Mutating a minibinder against an Actinomycetota VOC domain-containing protein

A tryptophan in a loop of the target, a VOC domain-containing protein from Actinomycetota, offered a binder both a broad ring to lie against and a ring nitrogen for hydrogen bonding. The site around it included other tryptophans, prolines, a histidine and a lysine. The structures here were computed, as were the effects on binding, which may be believable but were never measured.

Target sequence: MTQQQTARIAMVTLDCAEVAPEAEFWSALLGWDVAASTEDYAMLTGPDGSPALGLGRVPDHQPPSWPDEGGRKQFHLDLAVDDLDAMTERASALGATLADPQPGETWRVLIDPAGHPFCLTDAANWS

Starting minibinder, 82 residues: SKEERRAFRRQVAFFESAITDVYAQGGRNLEFPKELVESLRELIELLKNSEVSEEFKEEMLKQFEEDEKILEEFIKEVEARR

Here is the predicted structure of the unmutated complex.
Amino acid sequence: MTQQQTARIAMVTLDCAEVAPEAEFWSALLGWDVAASTEDYAMLTGPDGSPALGLGRVPDHQPPSWPDEGGRKQFHLDLAVDDLDAMTERASALGATLADPQPGETWRVLIDPAGHPFCLTDAANWS
Amino acid sequence: SKEERRAFRRQVAFFESAITDVYAQGGRNLEFPKELVESLRELIELLKNSEVSEEFKEEMLKQFEEDEKILEEFIKEVEARR
């Protein structure tokens, strides 16, 4: 019996106007290492088996709005966390802002320093 | 079973992500949120008829029914603006 070949996600790359602040934010929030960093690109790595996070400089990067009238948002990261309120506070202290409006009360939409929306969700949803 | 509970919890994550996208698009597409409401109603019935514990059903219903309310209110508000 022949198994079907599949792929795995090895890295997701975010566009940003300035790599250093974005790398600092995500490295601190995730607790990940900055494996490579230049003015134009950074790569963050975490535990074995995790995809890497890339940060690519786009000098005239224009992030999506919230709500995204211009249709610039293509996708967002969902971060599974054990304590939603504590992680919201930590992300905010690191430089994220809370999106307004919030769609619901049992997860959080935040905006990273480059302007990308991302979500915090209960880790039990991904157990 | 553990597998059934995991499947329902994955549906919580799905609707969270989908509702986030509905809010992000700001009412440009009302077809998608209306489809979500129908899917959510079907999911609620599946949960009610499942063999998971009553405690688990109560927990999941609270999430899914709130999601339905969120979507219905969003649709109503967007339609009122048109």

The binder met the target mainly through helix 1, with further contacts from the following loop and helix 3. Each step was made from, and compared with, the working design, meaning the best one found up to that point.

The first step mutated binder Asp21 to Gly and Ile70 to Met, and predicted affinity fell. Asp21, in helix 1, had formed a salt bridge with target Lys73, which glycine could not replace. In helix 3, Met70 lay against target Gly104 and Trp107 instead of Pro103, while binder Gln63 lost its hydrogen bond to target Thr106. Either mutation could have been responsible, and neither was kept.

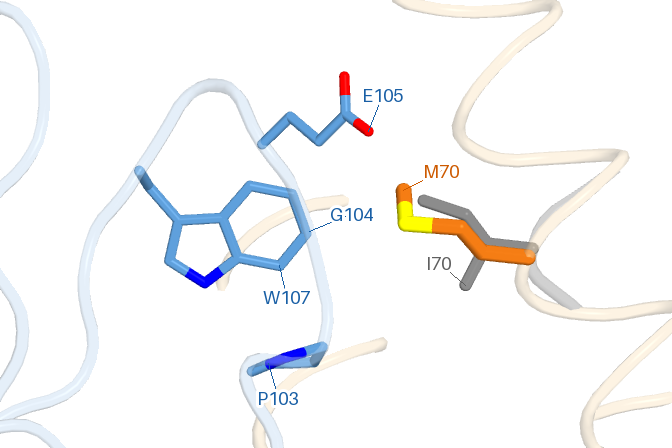
Binder Ile70 to Met near target Pro103, Gly104 and Trp107, with the old side chain gray, the new one orange and target residues blue. In every panel, a dashed line is a polar contact in that particular model; the discussion ignores those that don't recur across predictions.

Changing binder Glu16 to Val and Ala24 to Leu weakened the modelled interaction. Glu16 had rested on target Trp107 and hydrogen-bonded to Thr121 and Asn125. Ala24 had nestled against target Trp66 and Lys73, its backbone bonded to that of Asp68. The mutant could not be placed reliably, so lost polar bonds and crowding by leucine were only possible explanations.

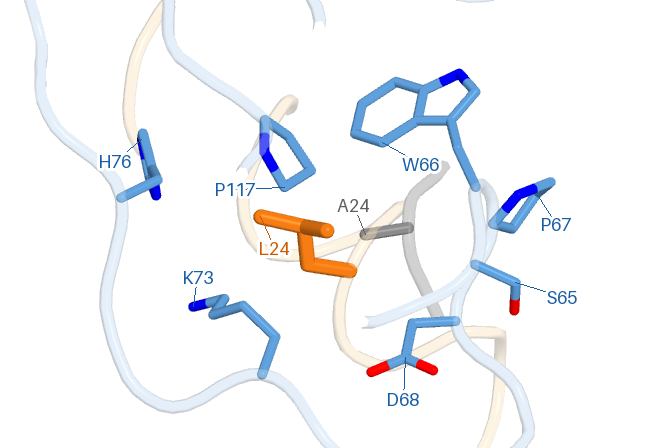
Binder Ala24 to Leu, with target Trp66, Asp68 and Lys73.

Next came binder Arg10 to Lys, Glu16 to Gly and Asp21 to Thr, which lowered predicted affinity. Arg10 had leaned on target Trp126, and the acidic residues had supplied polar links along helix 1. No dependable complex emerged. Removing those links may have hurt, as may glycine's tendency to loosen a helix.

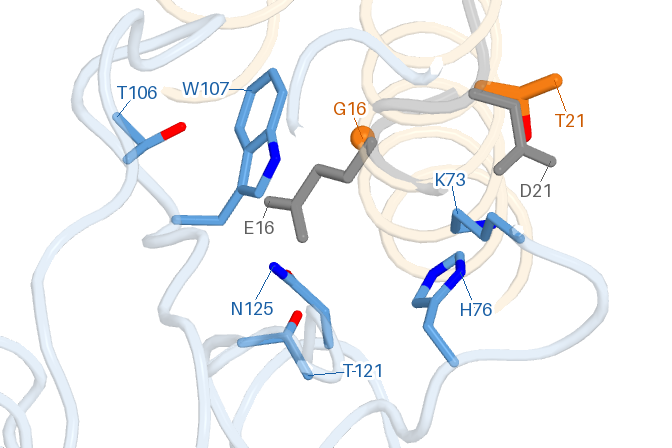
Binder Glu16 to Gly and Asp21 to Thr, with target Lys73, Trp107, Thr121 and Asn125.

With binder Arg9 to Asn and Ile19 to Val, the modelled interaction got weaker. Arg9 had only grazed target Ala124 and Asn125, whereas Ile19 had sat against target Trp107. The shorter valine might have covered that ring less well, but the binding geometry was too uncertain to tell.

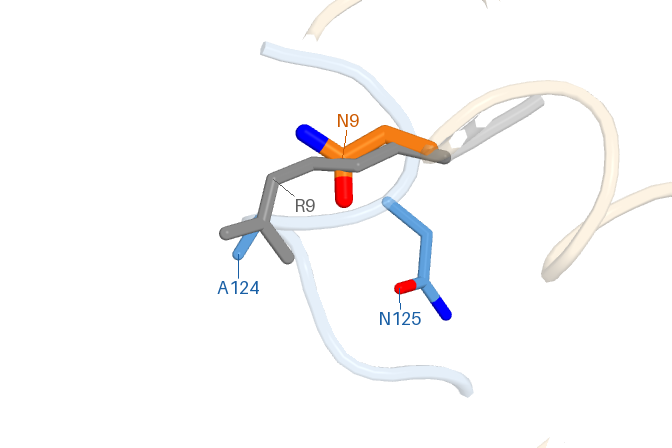
Binder Arg9 to Asn beside target Ala124 and Asn125.

Binder Thr20 to Ile was paired with Ile70 to Val, and predicted affinity dropped. Thr20 had fitted among target Trp66, His76 and Cys119 while hydrogen-bonding to Trp107, and Ile70 had touched target Pro103. Isoleucine lacks threonine's hydroxyl, a plausible cost, though there was no trustworthy arrangement to inspect and the valine may have contributed.

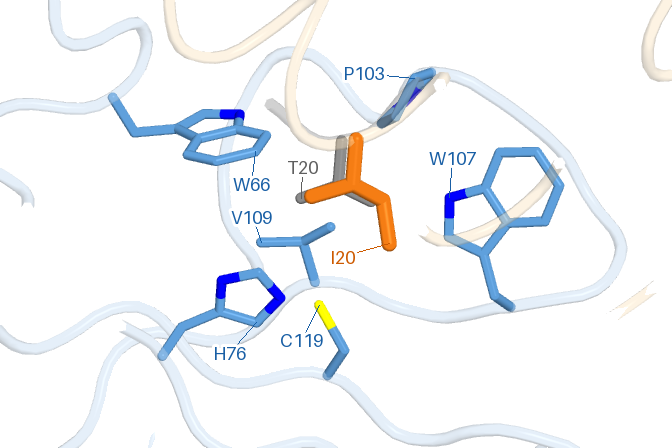
Binder Thr20 to Ile among target Trp66, His76, Trp107 and Cys119.

On its own, binder Glu66 to Tyr left predicted affinity about level. The glutamate, in helix 3, had made no lasting contact. Tyrosine reached target Gly104 and Glu105 and hydrogen-bonded to the latter's backbone, and binder Ile70 gained contact with target Trp107. These additions brought no evident benefit, so the starting sequence remained the working design.

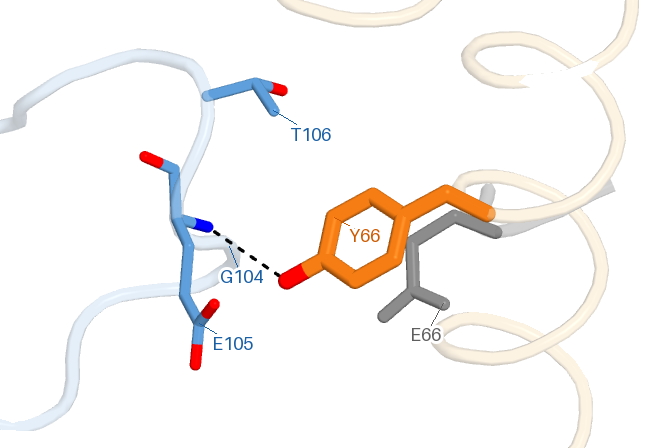
Binder Glu66 to Tyr beside target Gly104, Glu105 and Thr106.

Mutating binder Ser17 to Asn and Gln63 to Leu made little difference to the modelled interaction. Asn17 hydrogen-bonded to target His76 and Asp78, which serine had only brushed, and binder Arg9 gained a bond to target Asn125. However, Leu63 touched target Thr106 without glutamine's hydrogen bond, and binder Asp21 lost its salt bridge. Gains and losses may have cancelled, and the pair was not kept.

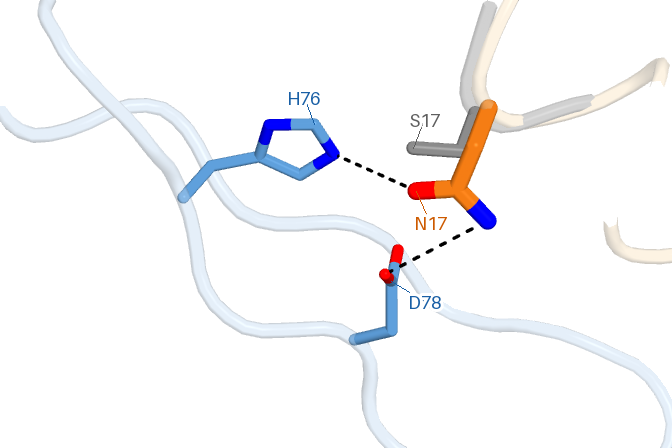
Binder Ser17 to Asn, with target His76 and Asp78.

A step combining binder Glu16 to Lys, Ile19 to Asn and Ala24 to Leu reduced predicted affinity. It reversed a charge and removed a hydrophobic side chain beside target Trp107, and it added bulk where alanine had approached target Trp66. Any of these could have mattered, and the binder's position was left unresolved.

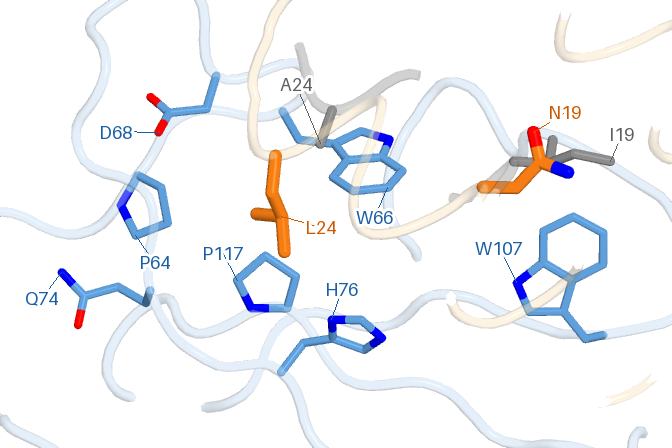
Binder Ala24 to Leu and Ile19 to Asn, with target Trp66, Asp68 and Trp107.

After binder Arg28 to Gly, the modelled interaction was about as strong as before. This loop residue lost its hydrogen bond to the backbone of target Asp68, and binder Glu16 lost its bond to target Asn125. Both bonds therefore seemed dispensable, although the working design retained arginine.

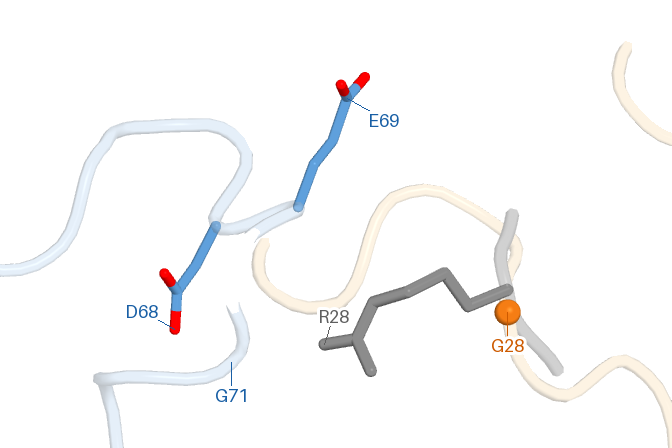
Binder Arg28 to Gly near target Asp68, Glu69 and Gly71.

Binder Ser17 to Thr together with Tyr23 to Gln made the modelled interaction weaker. Ser17 had hardly engaged the target, but Tyr23 had lain against target Trp66, Pro101 and Pro103. Aromatic rings pack well on tryptophan and proline, so losing the ring was the likelier cause, although no reliable structure was available to support this.

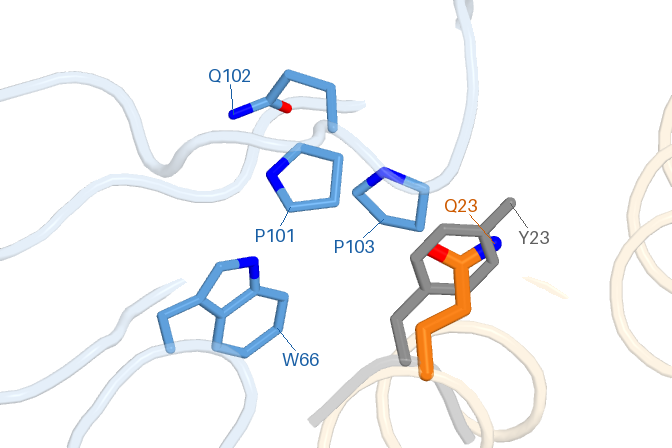
Binder Tyr23 to Gln, with target Trp66, Pro101 and Pro103.

The next step changed binder Glu16 to Gln and Tyr23 to Phe, and predicted affinity rose. Gln16 stayed on target Trp107 and kept the bond to Thr121, but bonded to the side chain and backbone of Thr106 in place of Asn125. Phe23 preserved tyrosine's packing, and binder Ser17 gained a hydrogen bond to target His76. The neutral amide, the less polar ring or both may have suited this tryptophan-rich surface. Both mutations entered the working design.

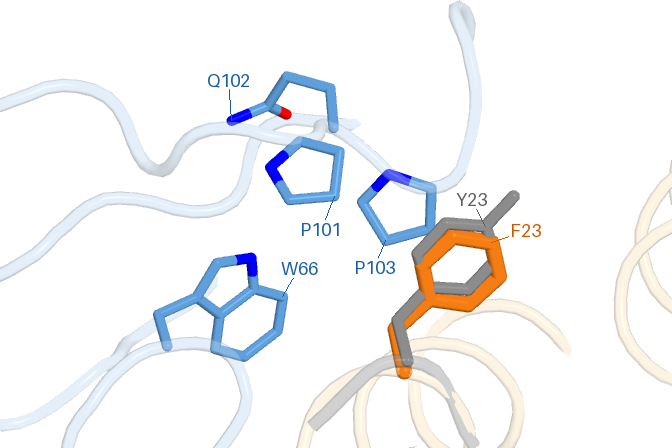
Binder Tyr23 to Phe, with target Trp66, Pro101 and Pro103.

Binder Val12 to Ile strengthened the modelled interaction and was carried forward. Both side chains rested on target Asn125, so the contacts did not explain the gain. Isoleucine's extra carbon or greater preference for helices might have helped.

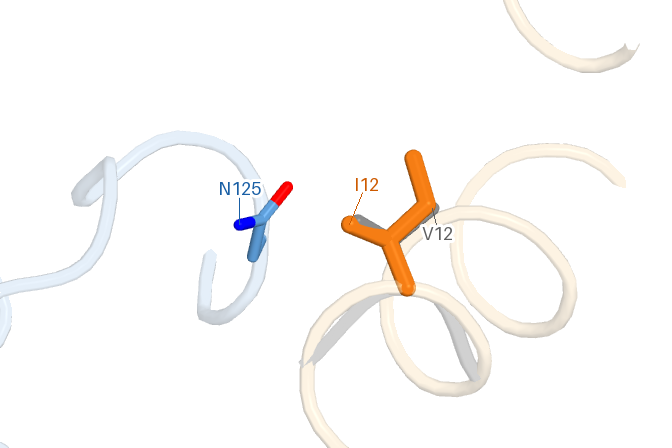
Binder Val12 to Ile beside target Asn125.

With binder Phe23 to Met, predicted affinity fell. Methionine still touched target Trp66 and Pro103 but no longer Pro101, and binder Glu66 came close to the similarly charged target Glu105. A flexible chain apparently covered this patch less well than a flat ring, and phenylalanine stayed.

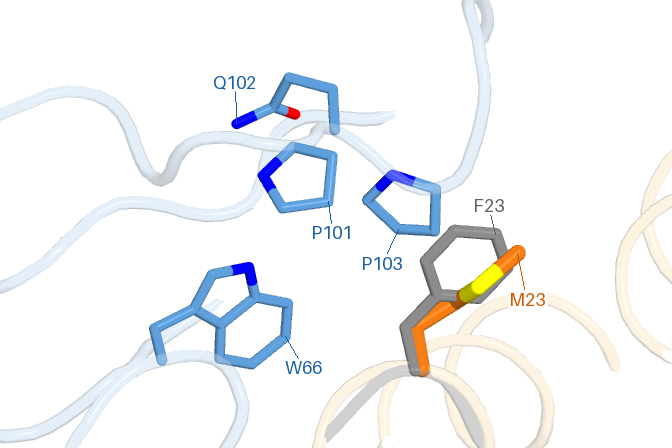
Binder Phe23 to Met, with target Trp66, Pro101 and Pro103.

Mutating binder Gln16 to Tyr and Thr20 to Tyr made the modelled interaction far weaker. Gln16 had bonded to target Thr106 and Thr121. Thr20 had been surrounded by target Trp66, His76, Val109 and Cys119 while bonding to Trp107. Large rings probably could not fit there, but the mutant had no credible placement and the two effects could not be separated. Both were discarded.

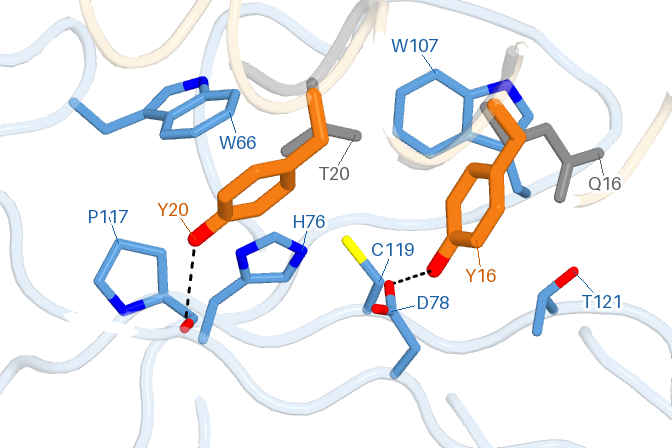
Binder Thr20 to Tyr and Gln16 to Tyr, with target Trp66, His76, Trp107 and Thr121.

Binder Glu4 to Leu and Ala13 to Gly raised predicted affinity. Neither residue at position 4 held any lasting contact, and Gly13 only skimmed target Asn125 and Trp126, where alanine had rested on Trp126. The contacts offered no explanation, but both mutations joined the working design.

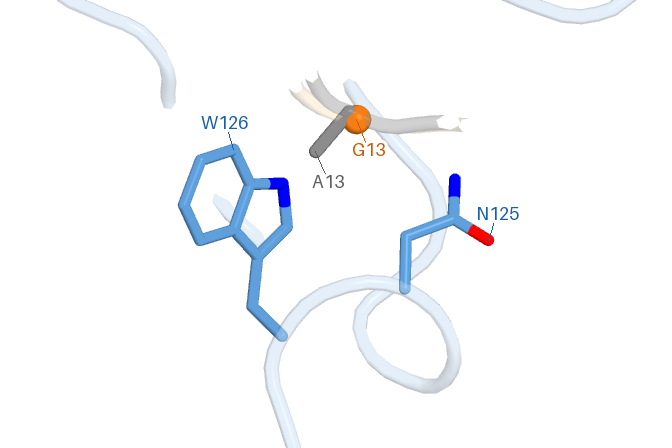
Binder Ala13 to Gly near target Asn125 and Trp126.

Changing binder Arg10 to Tyr, Phe23 to Trp and Glu66 to Tyr made the modelled interaction stronger, and all three were kept. Tyr10 lay on target Trp126, giving up arginine's bonds to the backbone of Asn125 and Ser127. Trp23 set a larger ring against target Trp66, Pro101 and Pro103. Tyr66, unlike the glutamate, met target Gly104 and Thr106 and bonded to the backbone of Glu105. Binder Arg9 and Ile70 gained packing on target Asn125 and Trp107 respectively, while binder Gln16 lost a hydrogen bond to target Thr106 and binder Gln63 lost contact with that residue. Broader aromatic packing may have outweighed the lost bonds, but no single mutation could be credited, and Tyr66 alone had earlier been neutral.

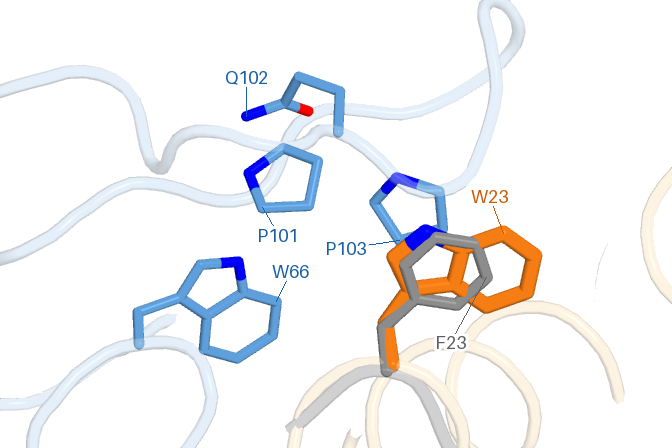
Binder Phe23 to Trp, with target Trp66, Pro101 and Pro103.

That step produced the best design overall, with a predicted affinity far above that of the start and a confidently modelled interface. Its new residues were Leu4, Tyr10, Ile12, Gly13, Gln16, Trp23 and Tyr66.

Final sequence: SKELRRAFRYQIGFFQSAITDVWAQGGRNLEFPKELVESLRELIELLKNSEVSEEFKEEMLKQFEYDEKILEEFIKEVEARR

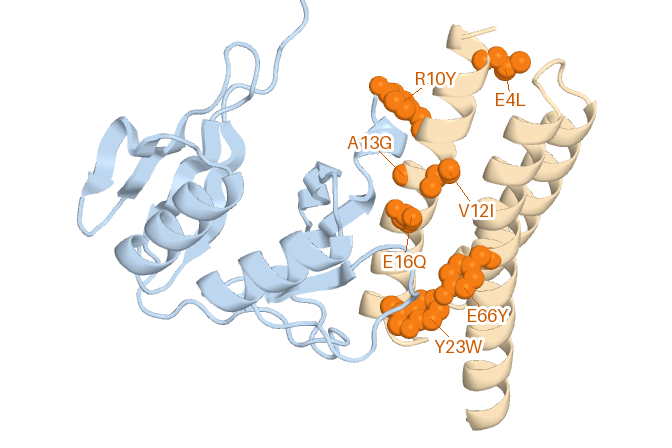
The whole final complex, with the target pale blue, the binder pale orange and side chains that differ from the start as orange spheres.

The predictions favored a binder whose first helix carried the interface across target Trp66, Trp107 and Trp126. At its center, they favored glutamine at binder position 16 to bond with target Thr121, isoleucine at 19 against target Trp107, a small hydroxyl-bearing threonine at 20, an aromatic ring at 23 for target Trp66 and the prolines, and a compact alanine at 24. Isoleucine was preferred to valine at 12. Binder Ser17 and Asp21 supplied polar partners for target His76, Asp78 and Lys73, while binder Tyr10, Tyr66 and Ile70 added packing around the edges.

The predictions disfavored replacing the ring at binder position 23 with a flexible chain. On the less direct evidence of combined mutations, they also disfavored bulk at 20 or 24, a shorter or polar residue at 19, loss of the acid at 21, and valine, glycine, lysine or tyrosine at 16. Extra hydrogen bonds alone did not reliably raise predicted affinity.